Mutations in a minibinder against a DUF771 domain-containing protein

The target is a DUF771 domain-containing protein with this sequence: MEITLTEQDLLSLAKQVAPLISPAKPDQDWAKLEDIRADLFAGKAKSWIRLYIFDRFPEVQIENGHQGAWVVGAHGQGSVTKIYLPYAREWMHERHNDIDWTAKMP

The starting minibinder has this sequence: SPEERRIKELEGLFEAAKILMAAAEKSPHVKEKAKARKLFNAIEFNMNQLLAIRKQDSPKARKRKKRLADVIGKLLFKFLDQIEKIMKLDQ

Co-folded model of the target and the binder:
């Protein structure tokens, strides 16, 4: 007989996870995409960054399971896109010439 | 230590995630369980890295462990959200 998980079980787990992802203290290593797009991405719109950086270089997306990845929630889908700044800065220093900065939104 | 307590808490949550993923694999909703599996695999990847350096105590190792713990927590939140979606579809 298998254990059936309930919505109450999921709520209990979510309450345990919440302090791990929403710390009471400031965290200077992570930023919202909106807050750093001027500094890191030449002020490009979020949709541009998602298409021509996050989709073009899928190894940067943490959900894809790569070392050195630095973006969580690249497409925003129900959550705010978060950037791990130390890795993002290193990656941009090394790879910015691989980005097609003249590309236009379709 | 606060770091070790956080790692122990993440280990317990990862064991719960294994059980949830096994339950989700029984769902007929192929696309939704594939999304959960991708998140689970990313959690596992980062958890394995965290555990591999758990006993290292240099300033560099502590920063790497903090990043890994931050990542695992963010992925766990997304994973639990996806599991809830599957459970609602299965009703």
């Amino acid at each position: 007989m298998e254990i059936t998980l309930t919505e109450q079980d999921l709520l209990s787990l979510a309450k345990q996870v919440a302090p791990l992802i929403s710390p009471a203290k400031p965290d200077q290593d992570w930023a919202k995409l909106e807050d750093i797009r001027a500094d890191l991405f030449a002020g490009k719109a979020k949709s541009w960054i998602r298409l021509y950086i996050f989709d073009r270089f899928p190894e940067v997306q943490i959900e894809n399971g790569h070392q050195g990845a630095w973006v969580v929630g690249a497409h925003g889908q129900g959550s705010v896109t978060k950037i791990y700044l130390p890795y993002a800065r290193e990656w941009m220093h090394e790879r910015h010439n691989d980005i097609d900065w003249t590309a236009k939104m379709p | 230590s606060p770091e070790e307590r956080r790692i122990k808490e993440l280990e317990g949550l990862f064991e719960a995630a294994k059980i949830l993923m096994a339950a989700a694999e029984k769902s007929p909703h192929v696309k939704e369980k594939a999304k959960a599996r991708k998140l689970f695999n990313a959690i596992e990847f980062n958890m394995n890295q965290l555990l591999a350096i758990r006993k290292q105590d240099s300033p560099k190792a502590r920063k790497r462990k903090k990043r890994l713990a931050d990542v695992i927590g963010k992925l766990l939140f997304k994973f639990l959200d996806q599991i809830e979606k599957i459970m609602k579809l299965d009703q």

All structures and effects on binding described here come from computational prediction, not from laboratory measurement.

Design 1. What happens when the starting binder, the first template, receives Gln49→Lys in helix 2 and Met87→Glu in helix 3? Result: Computed binding goes down sharply, and no reliable complex emerges. In the template, Gln49 hydrogen-bonds to target Gln67, and Met87 rests against target Leu5, Thr6 and Leu10. A charge beside those leucines is probably costly, but the two effects cannot be separated.

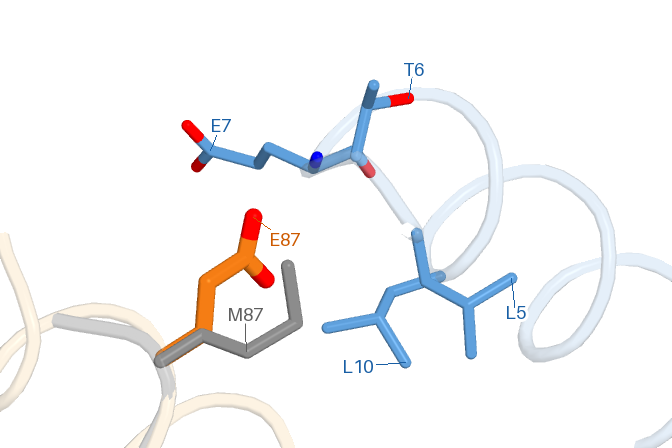
Met87→Glu is overlaid on the template's pose, with the old side chain gray, the new one orange, and target Leu5, Thr6, Glu7 and Leu10 blue. Here and below, any dashes link polar atoms that lie close in one sampled model; some don't hold up in repeat predictions, and the text doesn't count them.

Design 2. How does Leu20→His in helix 1 fare? Result: It underperforms in silico. Histidine meets the same target residues as leucine did, Leu5, Leu10 and Leu13, and new contacts appear elsewhere, including a hydrogen bond from binder Gln91 to target Glu7. The likely drawback is a polar ring sitting on an oily surface.

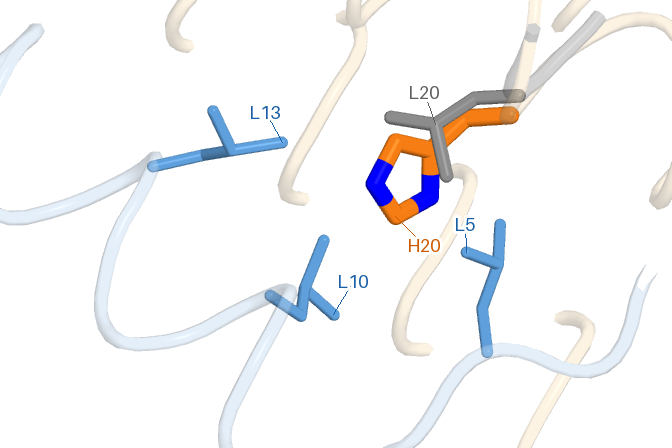
Leu20→His is shown with target Leu5, Leu10 and Leu13.

Design 3. What does Ile83→Glu do in helix 3? Result: It is predicted to impair binding severely. Isoleucine lies against target Leu10, whereas glutamate only grazes target Leu11. The binder shifts, gaining contacts along helix 1 but losing some made by its Phe77, Leu80 and Met87. This hydrophobic face seems to accommodate a carboxylate poorly.

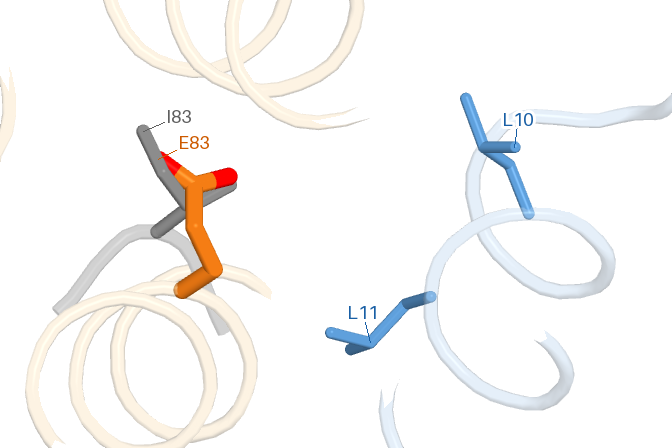
Ile83→Glu appears beside target Leu10 and Leu11.

Design 4. What if Gln49→Asn shortens a side chain in helix 2? Result: The design is a poorer predicted binder. Glutamine's hydrogen bond to target Gln67 gives way to a glancing contact. Asparagine offers the same amide group but, being a carbon shorter, apparently cannot reach far enough.

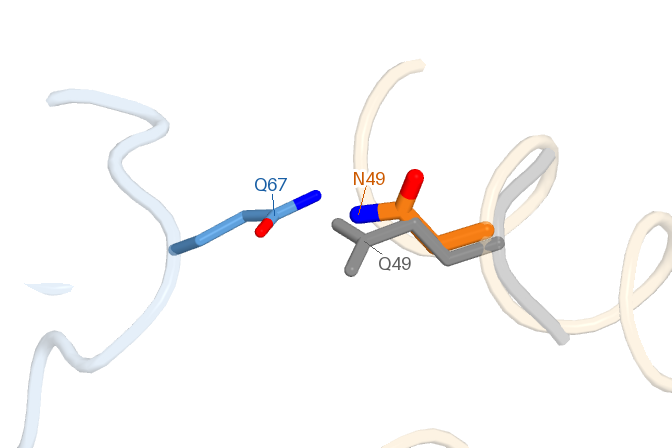
Gln49→Asn is drawn with target Gln67.

Design 5. How does Gln49→Leu compare with the template? Result: It is far less likely to bind, by the model, which finds no dependable placement for it. Leucine is close to glutamine in size but cannot form the hydrogen bond to target Gln67, suggesting that this template relies on the polar link.

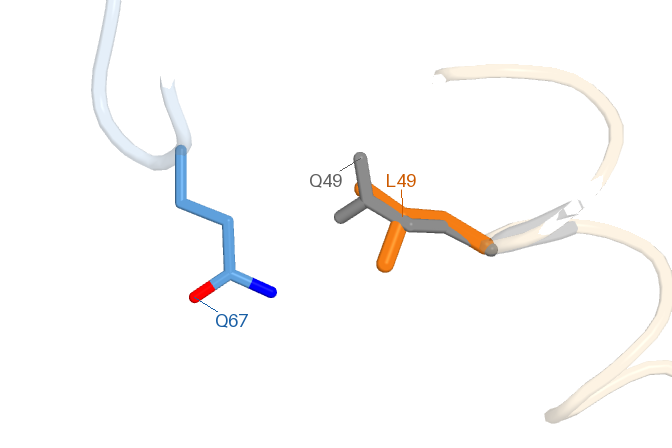
Gln49→Leu is overlaid on the template's pose near target Gln67.

Design 6. What follows from Arg6→Ser, early in helix 1? Result: Computed binding drops steeply, leaving the bound arrangement uncertain. The template's arginine lies along target Leu20 and hydrogen-bonds to its backbone. Serine is presumably too short to do either job.

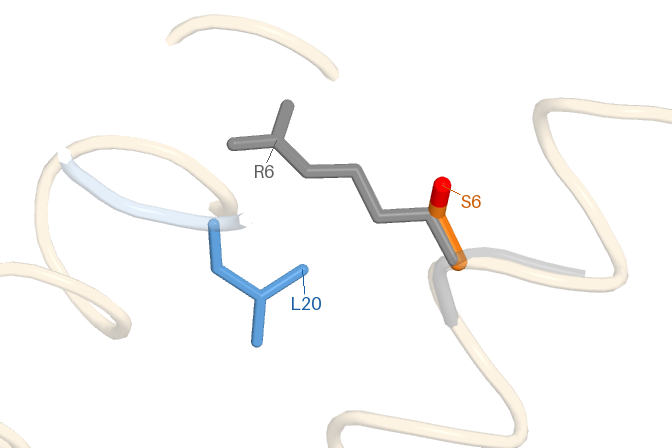
Arg6→Ser is superimposed on the template's pose beside target Leu20.

Design 7. What comes of pairing Leu20→Val in helix 1 with Arg64→Glu in helix 3? Result: The pair outperforms the template in silico. Valine keeps contact with target Leu5 but gives up Leu10 and Leu13. Arg64 had no consistent partner, while Glu64 hydrogen-bonds to target Tyr87. Binder Arg67 now bonds to that tyrosine too, releasing the backbone of target Ala69. These new bonds plausibly explain the gain, although neither mutation is tested alone. Both are carried into the new template.

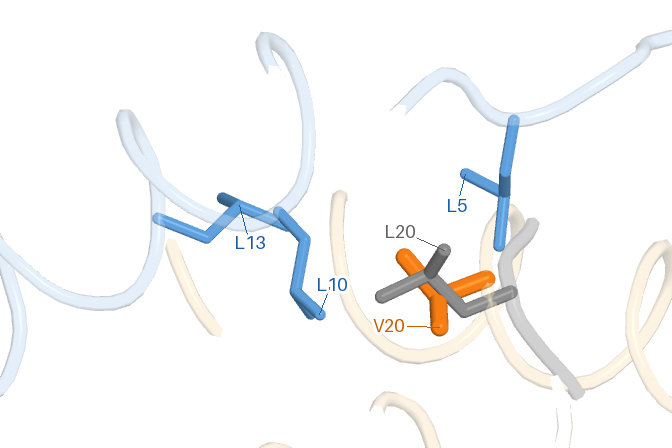
Leu20→Val is shown with target Leu5, Leu10 and Leu13.

Design 8. How do Lys63→Tyr and Gly73→Trp, both in helix 3, affect the binder? Result: They make it a much poorer predicted binder, with no trustworthy pose. In the template, Lys63 brushes target Asp29, Tyr84 and Pro86, and Gly73 sits just within reach of target Val17 and Ile21. There may be too little room for a large ring at one or both sites.

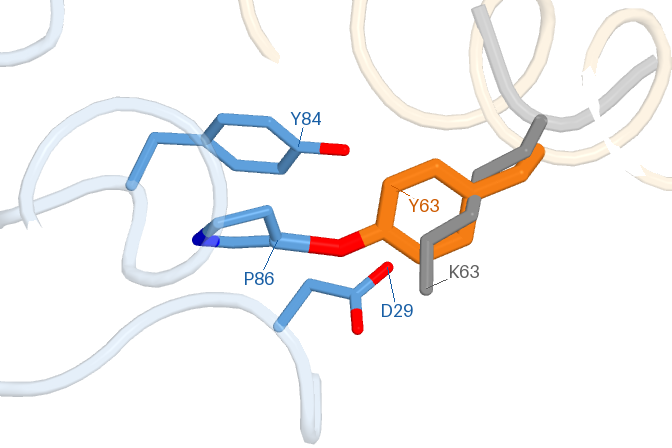
Lys63→Tyr appears with target Asp29, Tyr84 and Pro86.

Design 9. What about Leu10→Tyr in helix 1 together with Leu75→Ser in helix 3? Result: The design underperforms badly in silico and cannot be placed reliably. The template's Leu10 leans on target Leu20, and its Leu75 on target Ile62 and Glu63. Serine would remove much of the latter packing, while tyrosine adds bulk and a hydroxyl to a nonpolar contact. Either could be responsible.

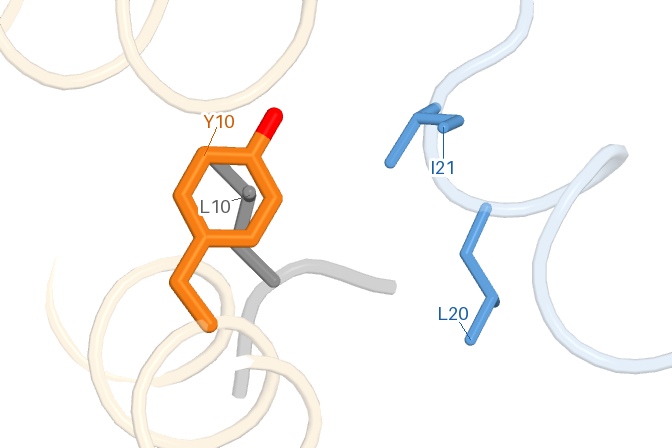
Leu10→Tyr is drawn beside target Leu20 and Ile21.

Design 10. What is the effect of Lys26→Arg in helix 1 with Lys66→Met, Arg67→Leu and Glu84→Asp in helix 3? Result: The set is predicted to impair binding greatly, and no convincing complex forms. Positions 26 and 84, which meet target Glu2 and Leu10 respectively in the template, keep their charges. The other mutations look more disruptive: methionine cannot reproduce Lys66's salt bridge to target Asp27, nor leucine Arg67's hydrogen bond to target Tyr87. Their individual effects remain unknown.

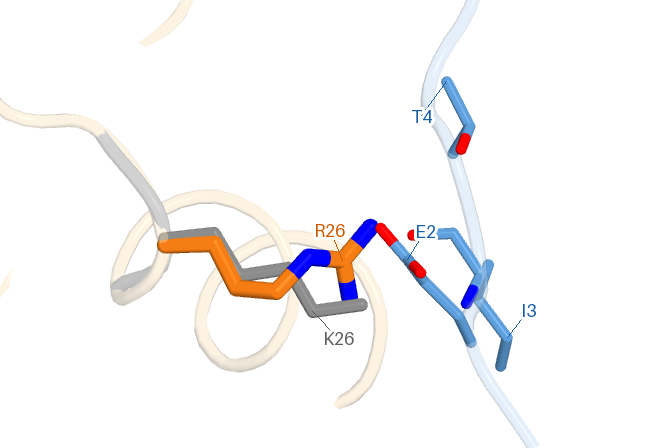
Lys26→Arg is overlaid on the template's pose near target Glu2, Ile3 and Thr4.

Design 11. Where do Lys38→His in helix 2 and Ile83→Val in helix 3 lead? Result: Computed binding goes down by a wide margin. Histidine retains lysine's hydrogen bond to target Asn64 and also bonds to the backbone of target Glu63. Valine, like isoleucine, touches target Leu10. These contacts do not account for the loss.

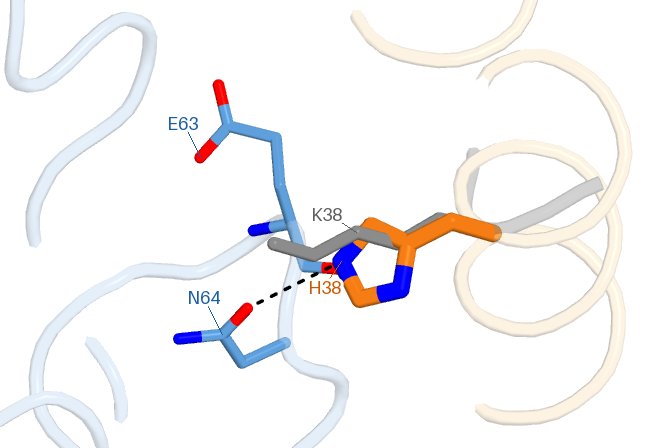
Lys38→His is shown with target Glu63 and Asn64.

Design 12. What if Asp70→Glu lengthens an acidic side chain in helix 3? Result: By the model, binding becomes much less likely. Both acids hydrogen-bond to target Trp30 and lie near the negatively charged target Asp27, but only aspartate also nestles against the tryptophan. The extra carbon may spoil a close fit without relieving the repulsion.

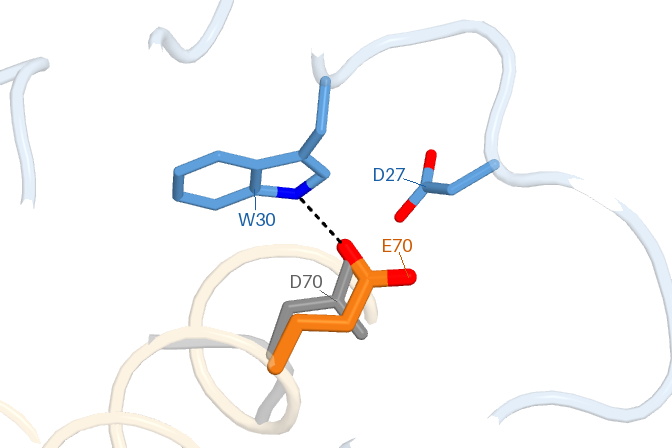
Asp70→Glu appears with target Asp27 and Trp30.

Design 13. How does the binder respond to Lys74→Met in helix 3? Result: The mutation is predicted to improve binding. Lysine lies against target Trp30 and Val72 but brings its positive charge close to target Lys82. Methionine preserves that packing without the charge, which probably explains the benefit. Elsewhere, binder Leu80 picks up target Ala14, and binder Met87 loses target Leu5. This design becomes the template.

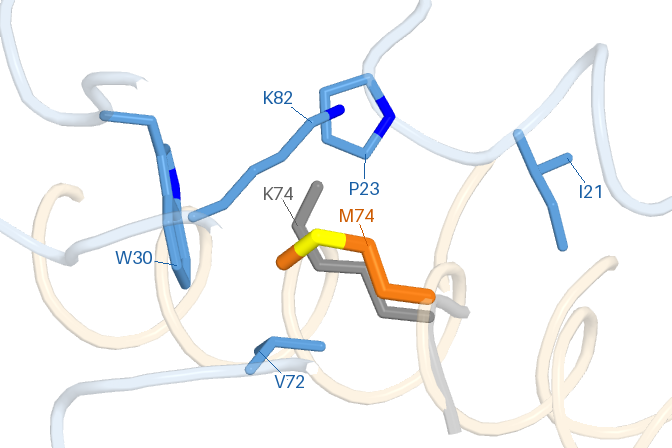
Lys74→Met is drawn among target Ile21, Pro23, Trp30, Val72 and Lys82.

Design 14. What do Phe77→Ala and Glu84→Tyr do in helix 3? Result: Computed binding is about unchanged, so the template stays. Phe77 has no persistent contact in this template, and alanine merely skims target Val17 and Ile21. Position 84 trades a salt bridge with target Lys15 for packing against target Glu7 and Leu10, perhaps an even exchange.

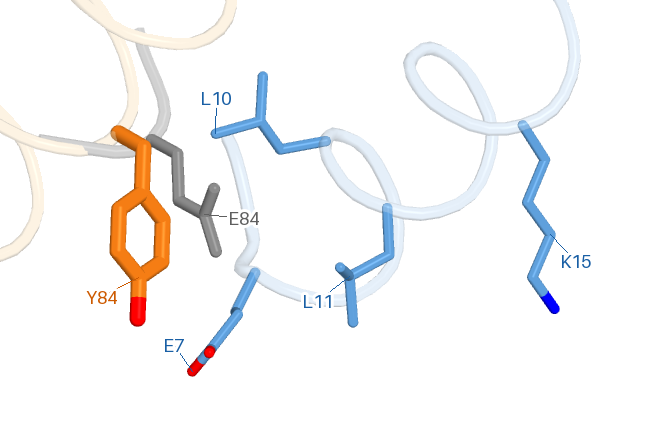
Glu84→Tyr is shown with target Glu7, Leu10, Leu11 and Lys15.

Design 15. What happens with Arg6→Leu in helix 1 and Arg67→Val in helix 3? Result: This is a far poorer predicted binder. Position 6 makes only faint contact before and after. Val67 still meets target Tyr84 but loses arginine's packing and hydrogen bond with target Tyr87. Nearby, binder Lys66 loses its salt bridge to target Asp27, and binder Asp70 its hydrogen bond to target Trp30. That pattern points toward position 67, though a contribution from position 6 cannot be excluded.

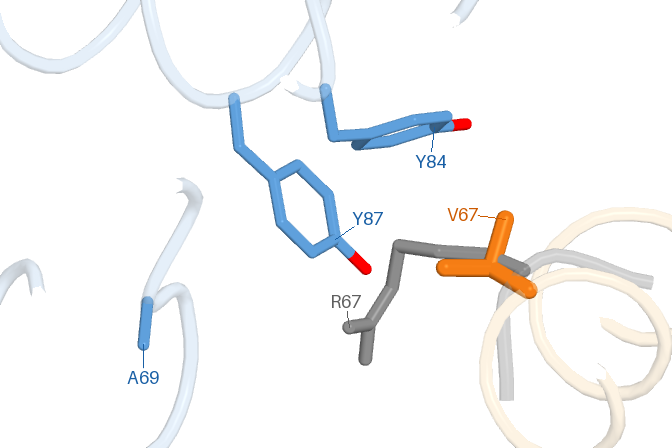
Arg67→Val appears with target Ala69, Tyr84 and Tyr87.

Design 16. How do the neighboring helix 1 mutations Glu9→Asp and Leu10→Val fare? Result: They roughly match the template in silico and are not kept. Both original residues touch target Ile21. Afterward, Val10 rests on target Leu20, which Asp9 only grazes. Swapping one hydrophobic partner for the next appears to cost little.

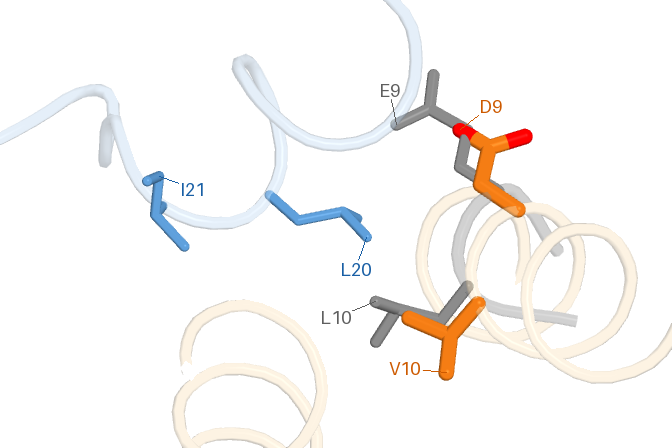
Leu10→Val and Glu9→Asp are drawn with target Leu20 and Ile21.

Design 17. What comes of Glu9→Gly and Val20→Leu in helix 1, plus Arg67→Tyr and Phe77→Gln in helix 3? Result: Computed binding goes up. Gly9 gives up most of the contact with target Ile21, but the restored Leu20 settles against target Leu10 and Leu11, where valine hardly reached Leu10. Tyr67 stays against target Tyr84 and Tyr87, with its hydrogen bond going to the backbone of target Ala69 instead of Tyr87. Gln77 hydrogen-bonds to target Ser22, whereas phenylalanine had no stable partner. Fuller packing and the added polar link may both help, but no single mutation can be credited. All four enter the template.

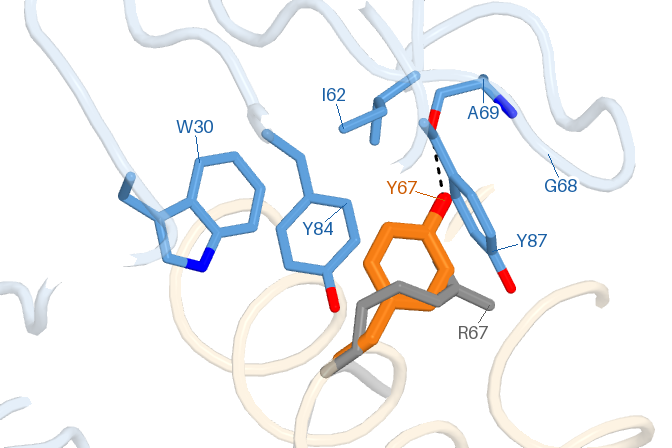
Arg67→Tyr is shown among target Trp30, Ile62, Gly68, Ala69, Tyr84 and Tyr87.

Design 18. How do Arg6→Asp and Leu13→Phe in helix 1, Gln49→Leu in helix 2 and Glu64→Leu in helix 3 act together? Result: The combination underperforms in silico. Asp6 lacks arginine's hydrogen bond to the backbone of target Ile21, and Leu64 lacks glutamate's bond to target Tyr87. Phe13 covers the same target residues as leucine: Ala14, Val17, Ala18 and Ile21. Gln49 only brushes target Gln67 in this template, which may be why losing that contact accompanies a smaller decline than in design 5. The missing hydrogen bonds are a plausible but unproven cause of the loss.

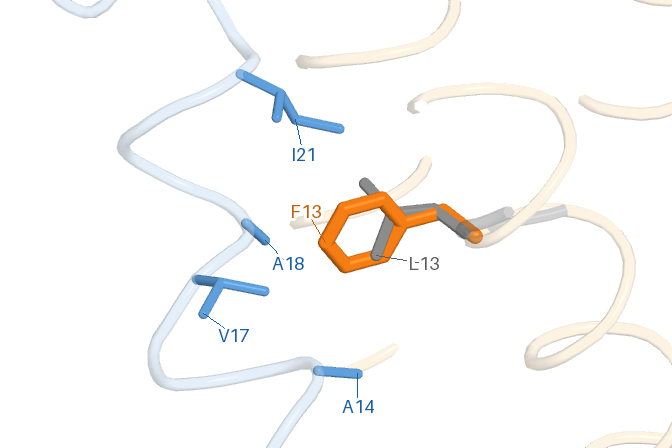
Leu13→Phe appears with target Ala14, Val17, Ala18 and Ile21.

Design 17 is the best overall and a far better predicted binder than the start, with a confidently modelled interface. It differs from the start by Glu9→Gly, Arg64→Glu, Arg67→Tyr, Lys74→Met and Phe77→Gln.

Its sequence is: SPEERRIKGLEGLFEAAKILMAAAEKSPHVKEKAKARKLFNAIEFNMNQLLAIRKQDSPKARKEKKYLADVIGMLLQKFLDQIEKIMKLDQ

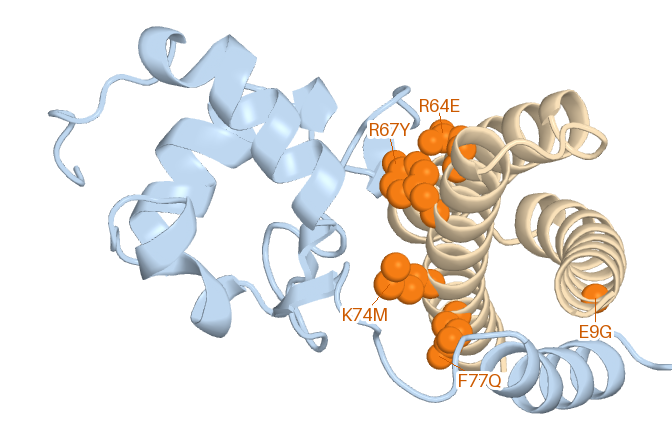
The whole final complex shows the target in pale blue and the binder in pale orange, with side chains that differ from the start as orange spheres.

What does this target want from a binder? Along the target helix bearing Leu10, Leu11, Ala14, Val17 and Ile21, the predictions favor hydrophobic side chains at binder positions 10, 13, 20, 80 and 83. Binder Asp81 and Glu84 border this patch and pair with target Lys15, while Arg6 and Gln77 supply hydrogen bonds at the end of the helix.

Around target Trp30, Tyr84 and Tyr87, the predictions favor a short acid at binder position 70, uncharged methionine at 74, and a large side chain capable of packing and hydrogen bonding at 67, such as tyrosine or arginine. The best design also links its Glu64 to target Tyr87, and its Lys63 and Lys66 to target Asp29 and Asp27. Its Lys38, Phe45, Leu75 and Lys78 cover the target stretch from Ile62 to Gln67, and glutamine is preferred at binder position 49.

Single mutations argue against histidine at binder position 20, glutamate at 70 or 83, serine at 6, and asparagine or leucine at 49. The model also appears to disfavor a positive charge beside target Lys82. Aliphatic residues at binder position 67, large rings at 63 or 73, histidine at 38, serine at 75, valine at 83 and glutamate at 87 deserve caution, though each is seen only in combination with other mutations.